The binder covers a largely helical surface of an ANTAR domain-containing protein from Mycobacteriaceae, where isoleucine, valine and phenylalanine side chains lie among charged residues and glycine-rich loops.

Target sequence: MSKAGRGADPTSRRIIDMAIGVLIGWRGCSEREAFDEIAGAVRETGIGIGSIAGALVDLASGVEQSAPHHRAQALRVWADAIPGRPAPLTTPSS

Starting minibinder, 70 residues: SEEEEIERIIEEARRRFPGSPGALRLELLLPVLEMAENPEEAEVVREWILRAAREELRRRRRRRGGAAAQ

Predicted starting complex, target first:
Amino acid sequence: MSKAGRGADPTSRRIIDMAIGVLIGWRGCSEREAFDEIAGAVRETGIGIGSIAGALVDLASGVEQSAPHHRAQALRVWADAIPGRPAPLTTPSS
Amino acid sequence: SEEEEIERIIEEARRRFPGSPGALRLELLLPVLEMAENPEEAEVVREWILRAAREELRRRRRRRGGAAAQ
């Protein structure tokens, strides 16, 4: 049993870096531009940067483990960036 | 302290270059730092803010050499 992540959670930093990589691949933009886009999503949604980055990574990987609210906001923000729009929608209301 | 140093760099960039792309970017990043949900998130955002501020200030100082002819 290890007790990693008491005051620093490497999962948060890793998730944000992964989201940057997703946007670089989707947009062909710089690392700086990708980070700025994620930062803009935080301001638009009010969702913390680790949570919105996690929702973005889930969309890119086809995983549906983010809260439905966070996933819906990430879909709205990045609808135009997703190649081909392969993600199935869950029930739109809640 | 680190927070005081970051604030001074941001204020200096905003004062000396208020319309520059770097100053505008810093203003957009500050709310994101305030919305960090844990110390690691804050540290990541702080690193990006600090890098942007240092680049803006270094860019201005490196141009001090000069063919600043009138």

Every structure here, and every gain, loss or tie, is computed rather than measured. Mutations are always in the binder, and each mutant is compared with the baseline, the best design so far.

Problem: What verdict would you give E41D with E43R?

Solution: Favourable; predicted binding goes up, and this becomes the baseline. In helix 3, the shorter Asp41 keeps glutamate's contacts with target Ile49 and the Gly50 backbone, and adds a hydrogen bond to target Ser12. Binder Glu37 gains a bond to the target Gly48 backbone, while binder Glu40 loses contacts. Binder position 43 has no steady partner before or after, so Asp41 is the likelier contributor, though it is not tested alone.

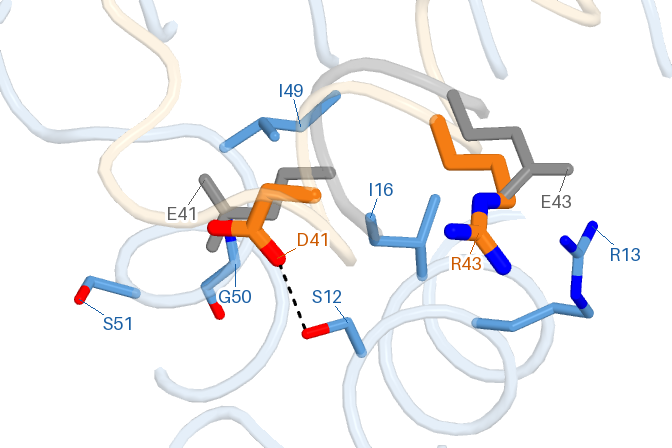
E41D and E43R near target Ser12, Ile49 and Gly50, with old side chains gray, new ones orange and target residues blue. These views use one predicted model apiece and draw its polar contacts as dashes; a bond that most other predictions lack is treated as absent in the text.

Problem: Which better describes the R25P, L28R, E40D, W48F mutant: stronger than the baseline, or weaker?

Solution: Neither; it is predicted to bind about equally, and the baseline stays. In helix 2, Pro25 gives up a salt bridge to target Asp36, and Arg28 trades packing against target Arg43 for a like-charge encounter. In helix 3, Asp40 remains peripheral, while Phe48 keeps target Ile20 and Phe35 but loses Glu31 and Arg32. The contacts do not explain why these losses cost so little.

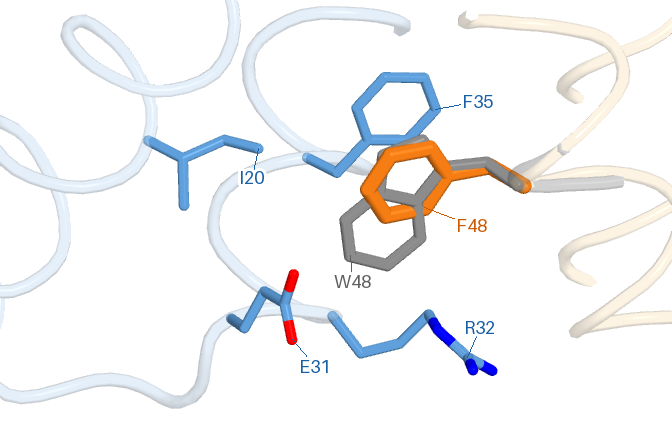
W48F beside target Ile20, Glu31, Arg32 and Phe35.

Problem: Classify binding after L29Y and W48L as increased, decreased or unchanged.

Solution: Greatly decreased, by prediction. Tyr29 in helix 2 still rests on target Phe35 and adds a hydrogen bond to target Asp36. Leu48, however, reaches only Phe35 of the broad patch tryptophan covers. Losing the aromatic surface plausibly hurts, although tyrosine may share the blame.

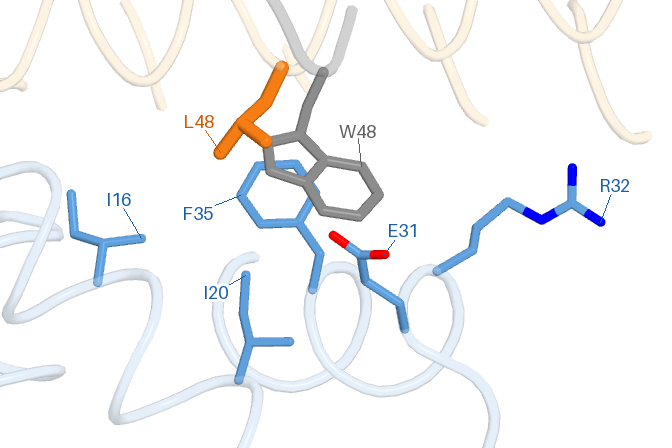
W48L with target Ile20, Glu31, Arg32 and Phe35.

Problem: Following R25I, D41E, R43E and W48R, how does the binder compare with the baseline?

Solution: It is predicted to bind far worse. The mutant cannot be placed reliably, so its contacts are unknown. It gives up the side chains that bond to target Asp36 and Ser12, and puts a charge where tryptophan covers hydrophobic target Ile20 and Phe35. Any of these could matter.

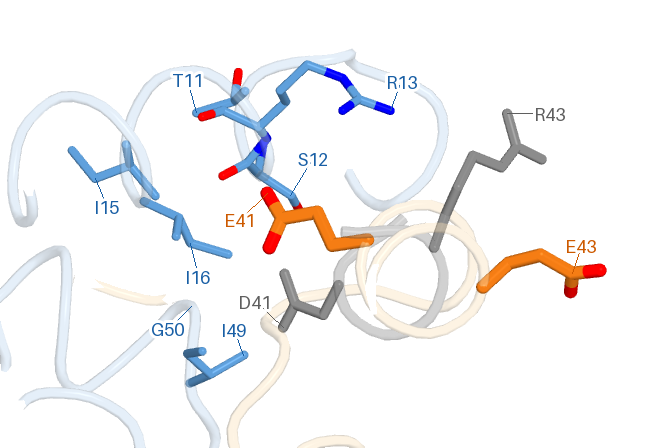
D41E and R43E laid onto the baseline pose, near target Ser12, Arg13 and Ile49.

Problem: Does the R25E, V44F, E47D, W48F mutant bind more tightly than the baseline?

Solution: No, far less tightly in the model. Phe44 in helix 3 extends beyond valine's partners, target Arg13 and Ile16, to Asp17, Ile20 and Phe35. But Glu25 now faces target Asp36 with a like charge, Asp47 loses the salt bridge to target Arg13, and Phe48 covers less than tryptophan. Wider packing at one position evidently does not guarantee a gain.

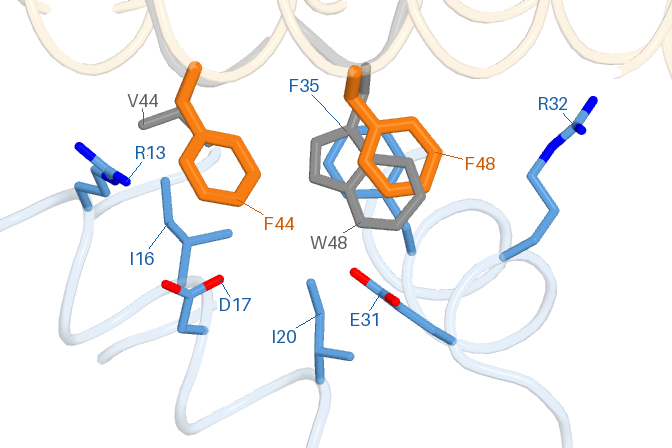
V44F and W48F among target Arg13, Ile16, Ile20 and Phe35.

Problem: Briefly, what do F17Y, R43E, L57A and R60H do to binding?

Solution: They improve it in the prediction, and all carry forward. Binder position 17, in a loop, and positions 57 and 60, in helix 3, have no lasting target contact before or after. The restored Glu43 grazes target Ala8 and Arg13. An acid may suit that arginine's neighbourhood, but the contacts explain little of the gain.

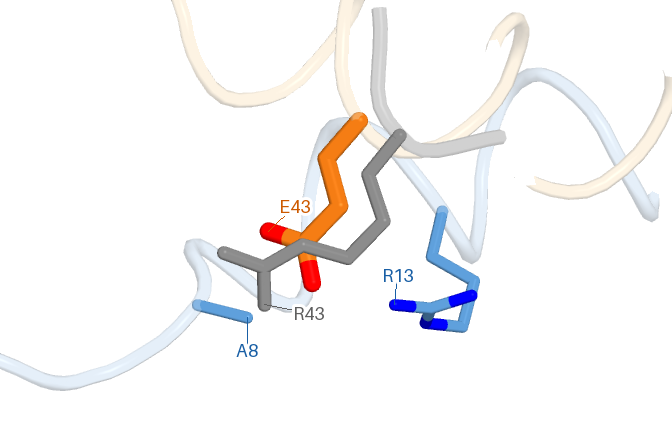
R43E near target Ala8 and Arg13.

Problem: What is your verdict on V32M, V44K, V45I and E55Y?

Solution: Strongly unfavourable; predicted binding falls, and no dependable pose emerges. In the baseline, binder Val32 and Val45 meet target Ile49, Val44 lies against target Arg13 and Ile16, and Glu55 skims target Arg32. Larger side chains might crowd this surface, and lysine might repel Arg13.

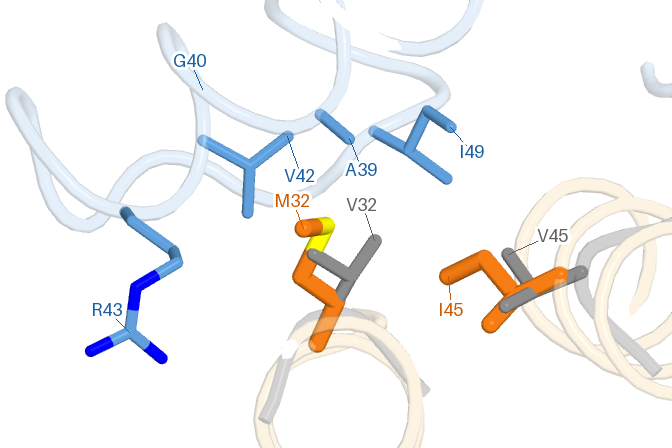
V32M and V45I laid onto the baseline pose, with target Ala39, Val42 and Ile49.

Problem: Is the R25P, E40D, W48F, R51D mutant a stronger binder or a weaker one?

Solution: A much weaker one, as modelled. Pro25 and Phe48 again shed contacts, Asp40 leaves target Asp9, and Asp51 in helix 3 loses arginine's salt bridge to target Glu31. The first three mutations are tolerated earlier alongside L28R, which casts suspicion on R51D, although the backgrounds differ.

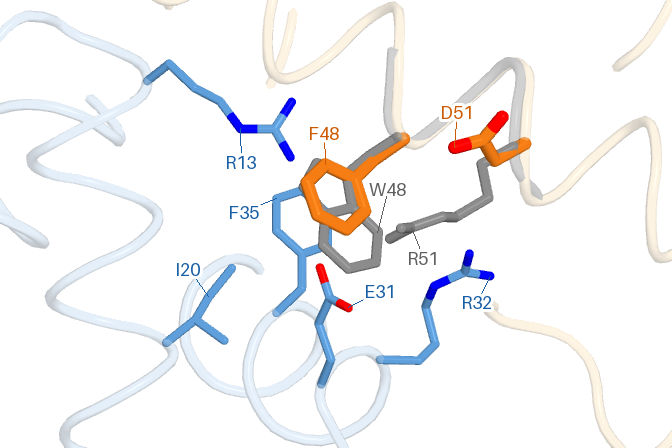
W48F and R51D near target Ile20, Glu31 and Phe35.

Problem: Is binding increased, decreased or unchanged by D41E with W48R?

Solution: Sharply decreased in the prediction, with no trustworthy placement. Binder Asp41's bond to target Ser12 and Trp48's packing are both at stake. Flexible, charged arginine is probably a poor substitute for a flat ring over target Ile20 and Phe35, but neither mutation is isolated.

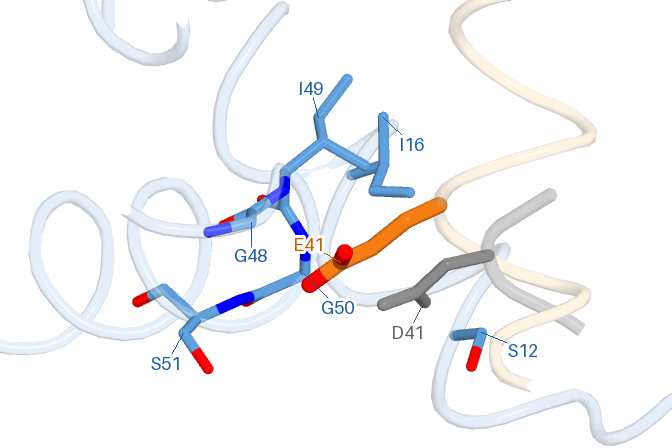
D41E laid onto the baseline pose, near target Ser12, Ile49 and Gly50.

Problem: After R25L, L28F, V32S and E47D, how does binding compare with the baseline?

Solution: It is computed to be far worse. Phe28 still lies against target Arg43, and Asp47 this time keeps the bridge to target Arg13. Leu25 cannot pair with target Asp36, however, and small, polar Ser32 in helix 2 scarcely reaches target Ala39, Val42 and Ile49. Loosening that hydrophobic contact is a likely cost.

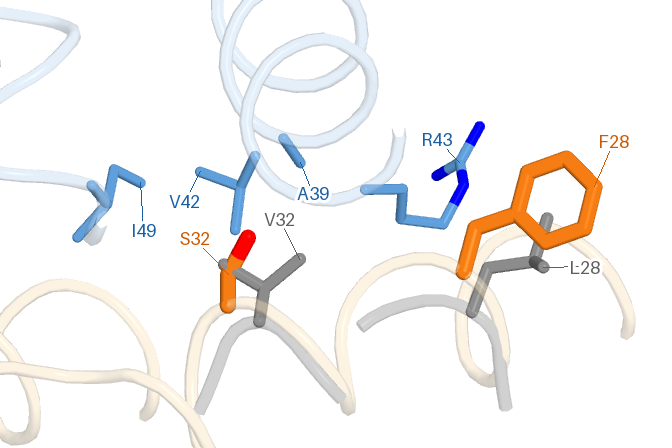
V32S and L28F against target Ala39, Val42, Arg43 and Ile49.

Problem: Do L29A, P31I, E40N and E47F make the binder hold more tightly?

Solution: No, predicted binding is much looser. Asn40 removes a like charge beside target Asp9, and Ile31, like proline, only brushes target Arg43. Meanwhile Ala29 largely withdraws from target Phe35, and Phe47 forfeits the bridge to target Arg13. These losses may outweigh any relief of repulsion.

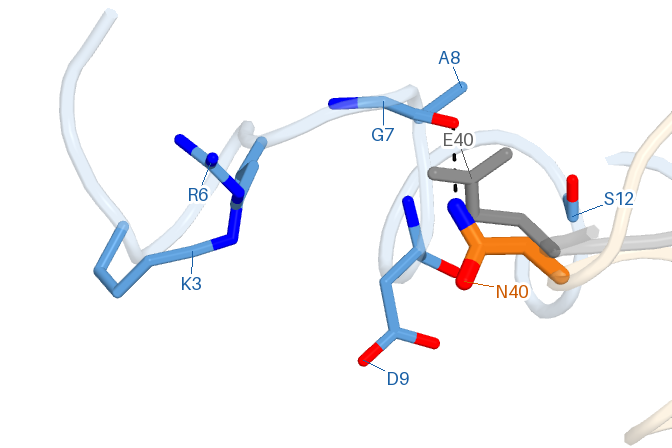
E40N beside target Asp9 and Ser12.

Problem: In brief, how do R25T and D41E affect binding?

Solution: They impair it, according to the model. Thr25 loses the bridge to target Asp36. Glu41 keeps target Ile49 and Gly50 but drops the bond to Ser12, which binder Asn38 picks up. This fits a preference for aspartate without proving it. The decline is smaller than for D41E with W48R, suggesting that W48R does harm of its own.

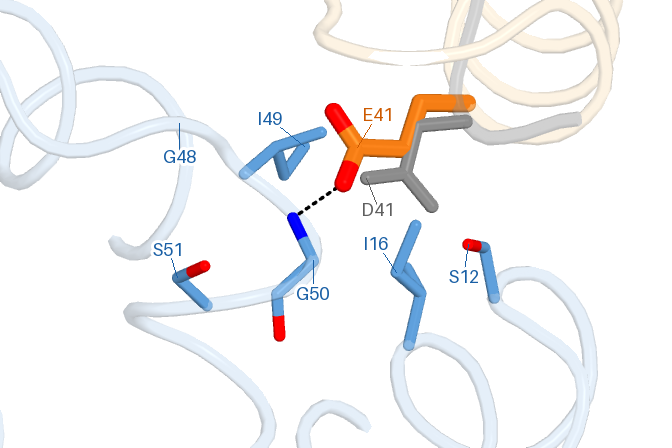
D41E with target Ser12, Ile49 and Gly50.

Problem: What verdict do P31E, E37F, V45I and E47D earn?

Solution: Very unfavourable; expected binding drops, and the pose is uncertain. In the baseline, the binder's loop residue Glu37 hydrogen-bonds to target Ser51 and the Gly48 backbone, and a phenylalanine side chain offers no such bonds. The other mutations, facing target Arg43, Ile49 and Arg13, could also contribute.

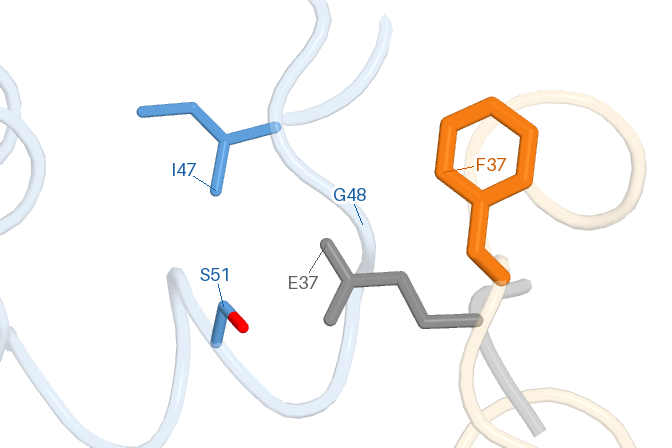
E37F laid onto the baseline pose, beside target Ile47, Gly48 and Ser51.

Problem: Do M35S and E40R give a stronger binder or a weaker one?

Solution: Neither; predicted binding is about the same, and the baseline is kept. Arg40 turns a like-charge contact with target Asp9 into a salt bridge, while Ser35 in helix 2 surrenders methionine's packing against target Val42, Arg43 and Gly46. The effects may cancel, or both may be small.

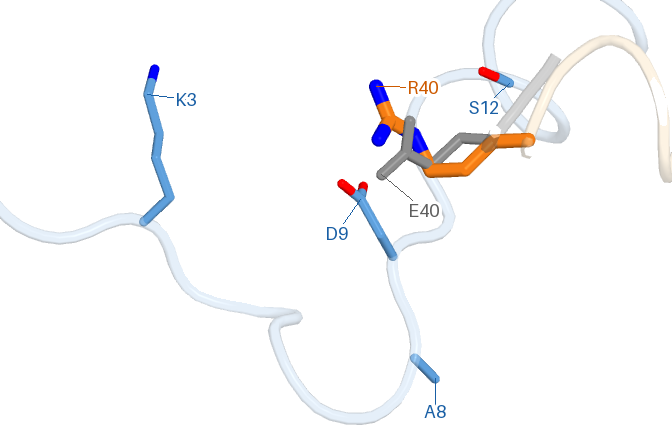
E40R near target Ala8, Asp9 and Ser12.

Problem: Classify binding after R25Y and V32M: increased, decreased or unchanged?

Solution: Decreased by a wide margin, as computed. Tyr25 stays against target Arg32 and Asp36 without the salt bridge. Met32 keeps valine's partners and adds target Phe35. Since an earlier mutant loses that bridge at little cost, methionine may fit poorly, though the contacts do not show it.

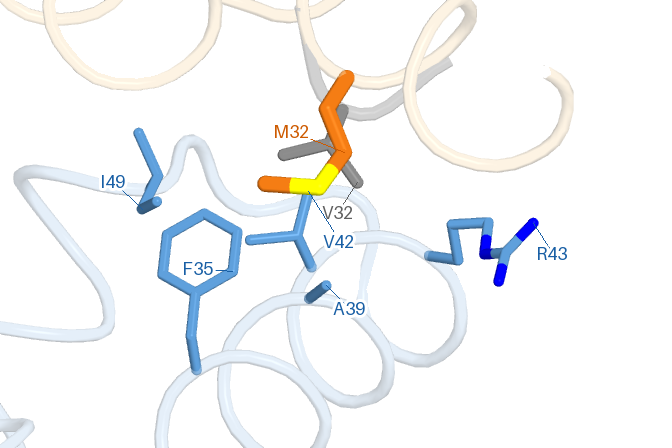
V32M among target Phe35, Ala39, Val42 and Ile49.

Problem: Following E7R, I10V, L24E and V44I, how does the binder compare with the baseline?

Solution: It is predicted to bind better and becomes the baseline. Binder positions 7 and 10 in helix 1, and 24 in helix 2, make no persistent target contact in either form. Ile44 meets target Arg13 and Ile16 just as valine does. Its extra carbon may fill the space better, or the other mutations may act through the fold; the contacts cannot decide.

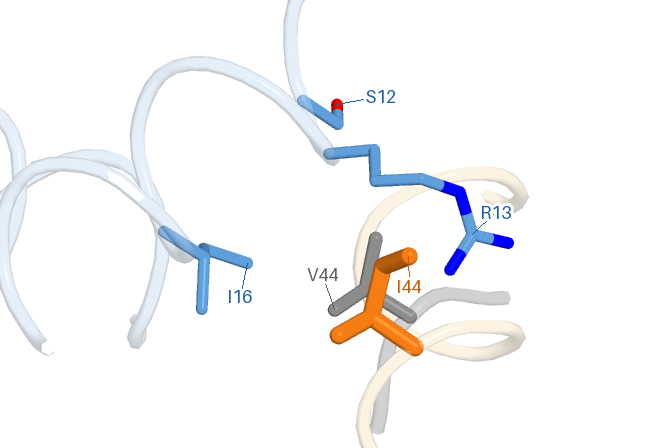
V44I beside target Ser12, Arg13 and Ile16.

This mutant is the best overall, with a confidently modelled interface and far better predicted binding than the start. It carries E7R, I10V, F17Y, L24E, E41D, V44I, L57A and R60H.

Final sequence: SEEEEIRRIVEEARRRYPGSPGAERLELLLPVLEMAENPEDAEIVREWILRAAREEARRHRRRRGGAAAQ

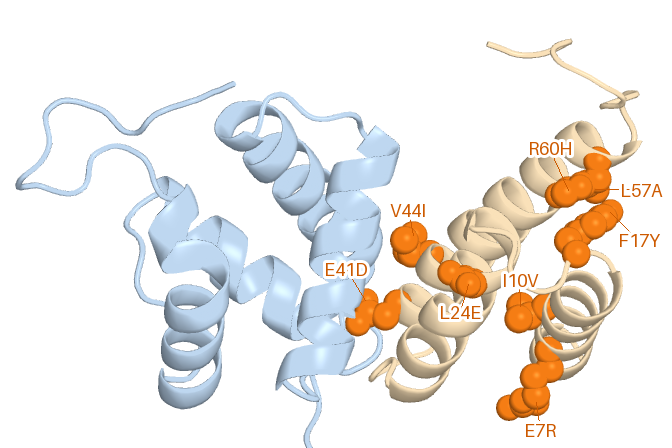
The final complex, with the target pale blue, the binder pale orange and side chains that differ from the start as orange spheres.

Because the mutations come in groups, preferences at single positions are inferences. The predictions favour a hydrophobic centre of compact, branched binder side chains: Val32 against target Ala39, Val42 and Ile49, Val45 against target Ile49, and Ile44 against target Arg13 and Ile16. Binder position 48 suits an aromatic ring over target Ile20 and Phe35, preferably tryptophan. Binder Leu28 and Met35 extend the packing to target Arg43 and Val42.

Around this centre, they favour matched polar groups: binder Asp41 for target Ser12 and the Gly50 backbone, binder Glu37 for target Ser51, and salt bridges from binder Glu47, Arg51 and Arg25 to target Arg13, Glu31 and Asp36, respectively. The Arg25 bridge is dispensable in one combination. The predictions disfavour combinations that put leucine or arginine at binder position 48, put serine or methionine at 32, lengthen Asp41, or remove the complementary charge at 47 or 51.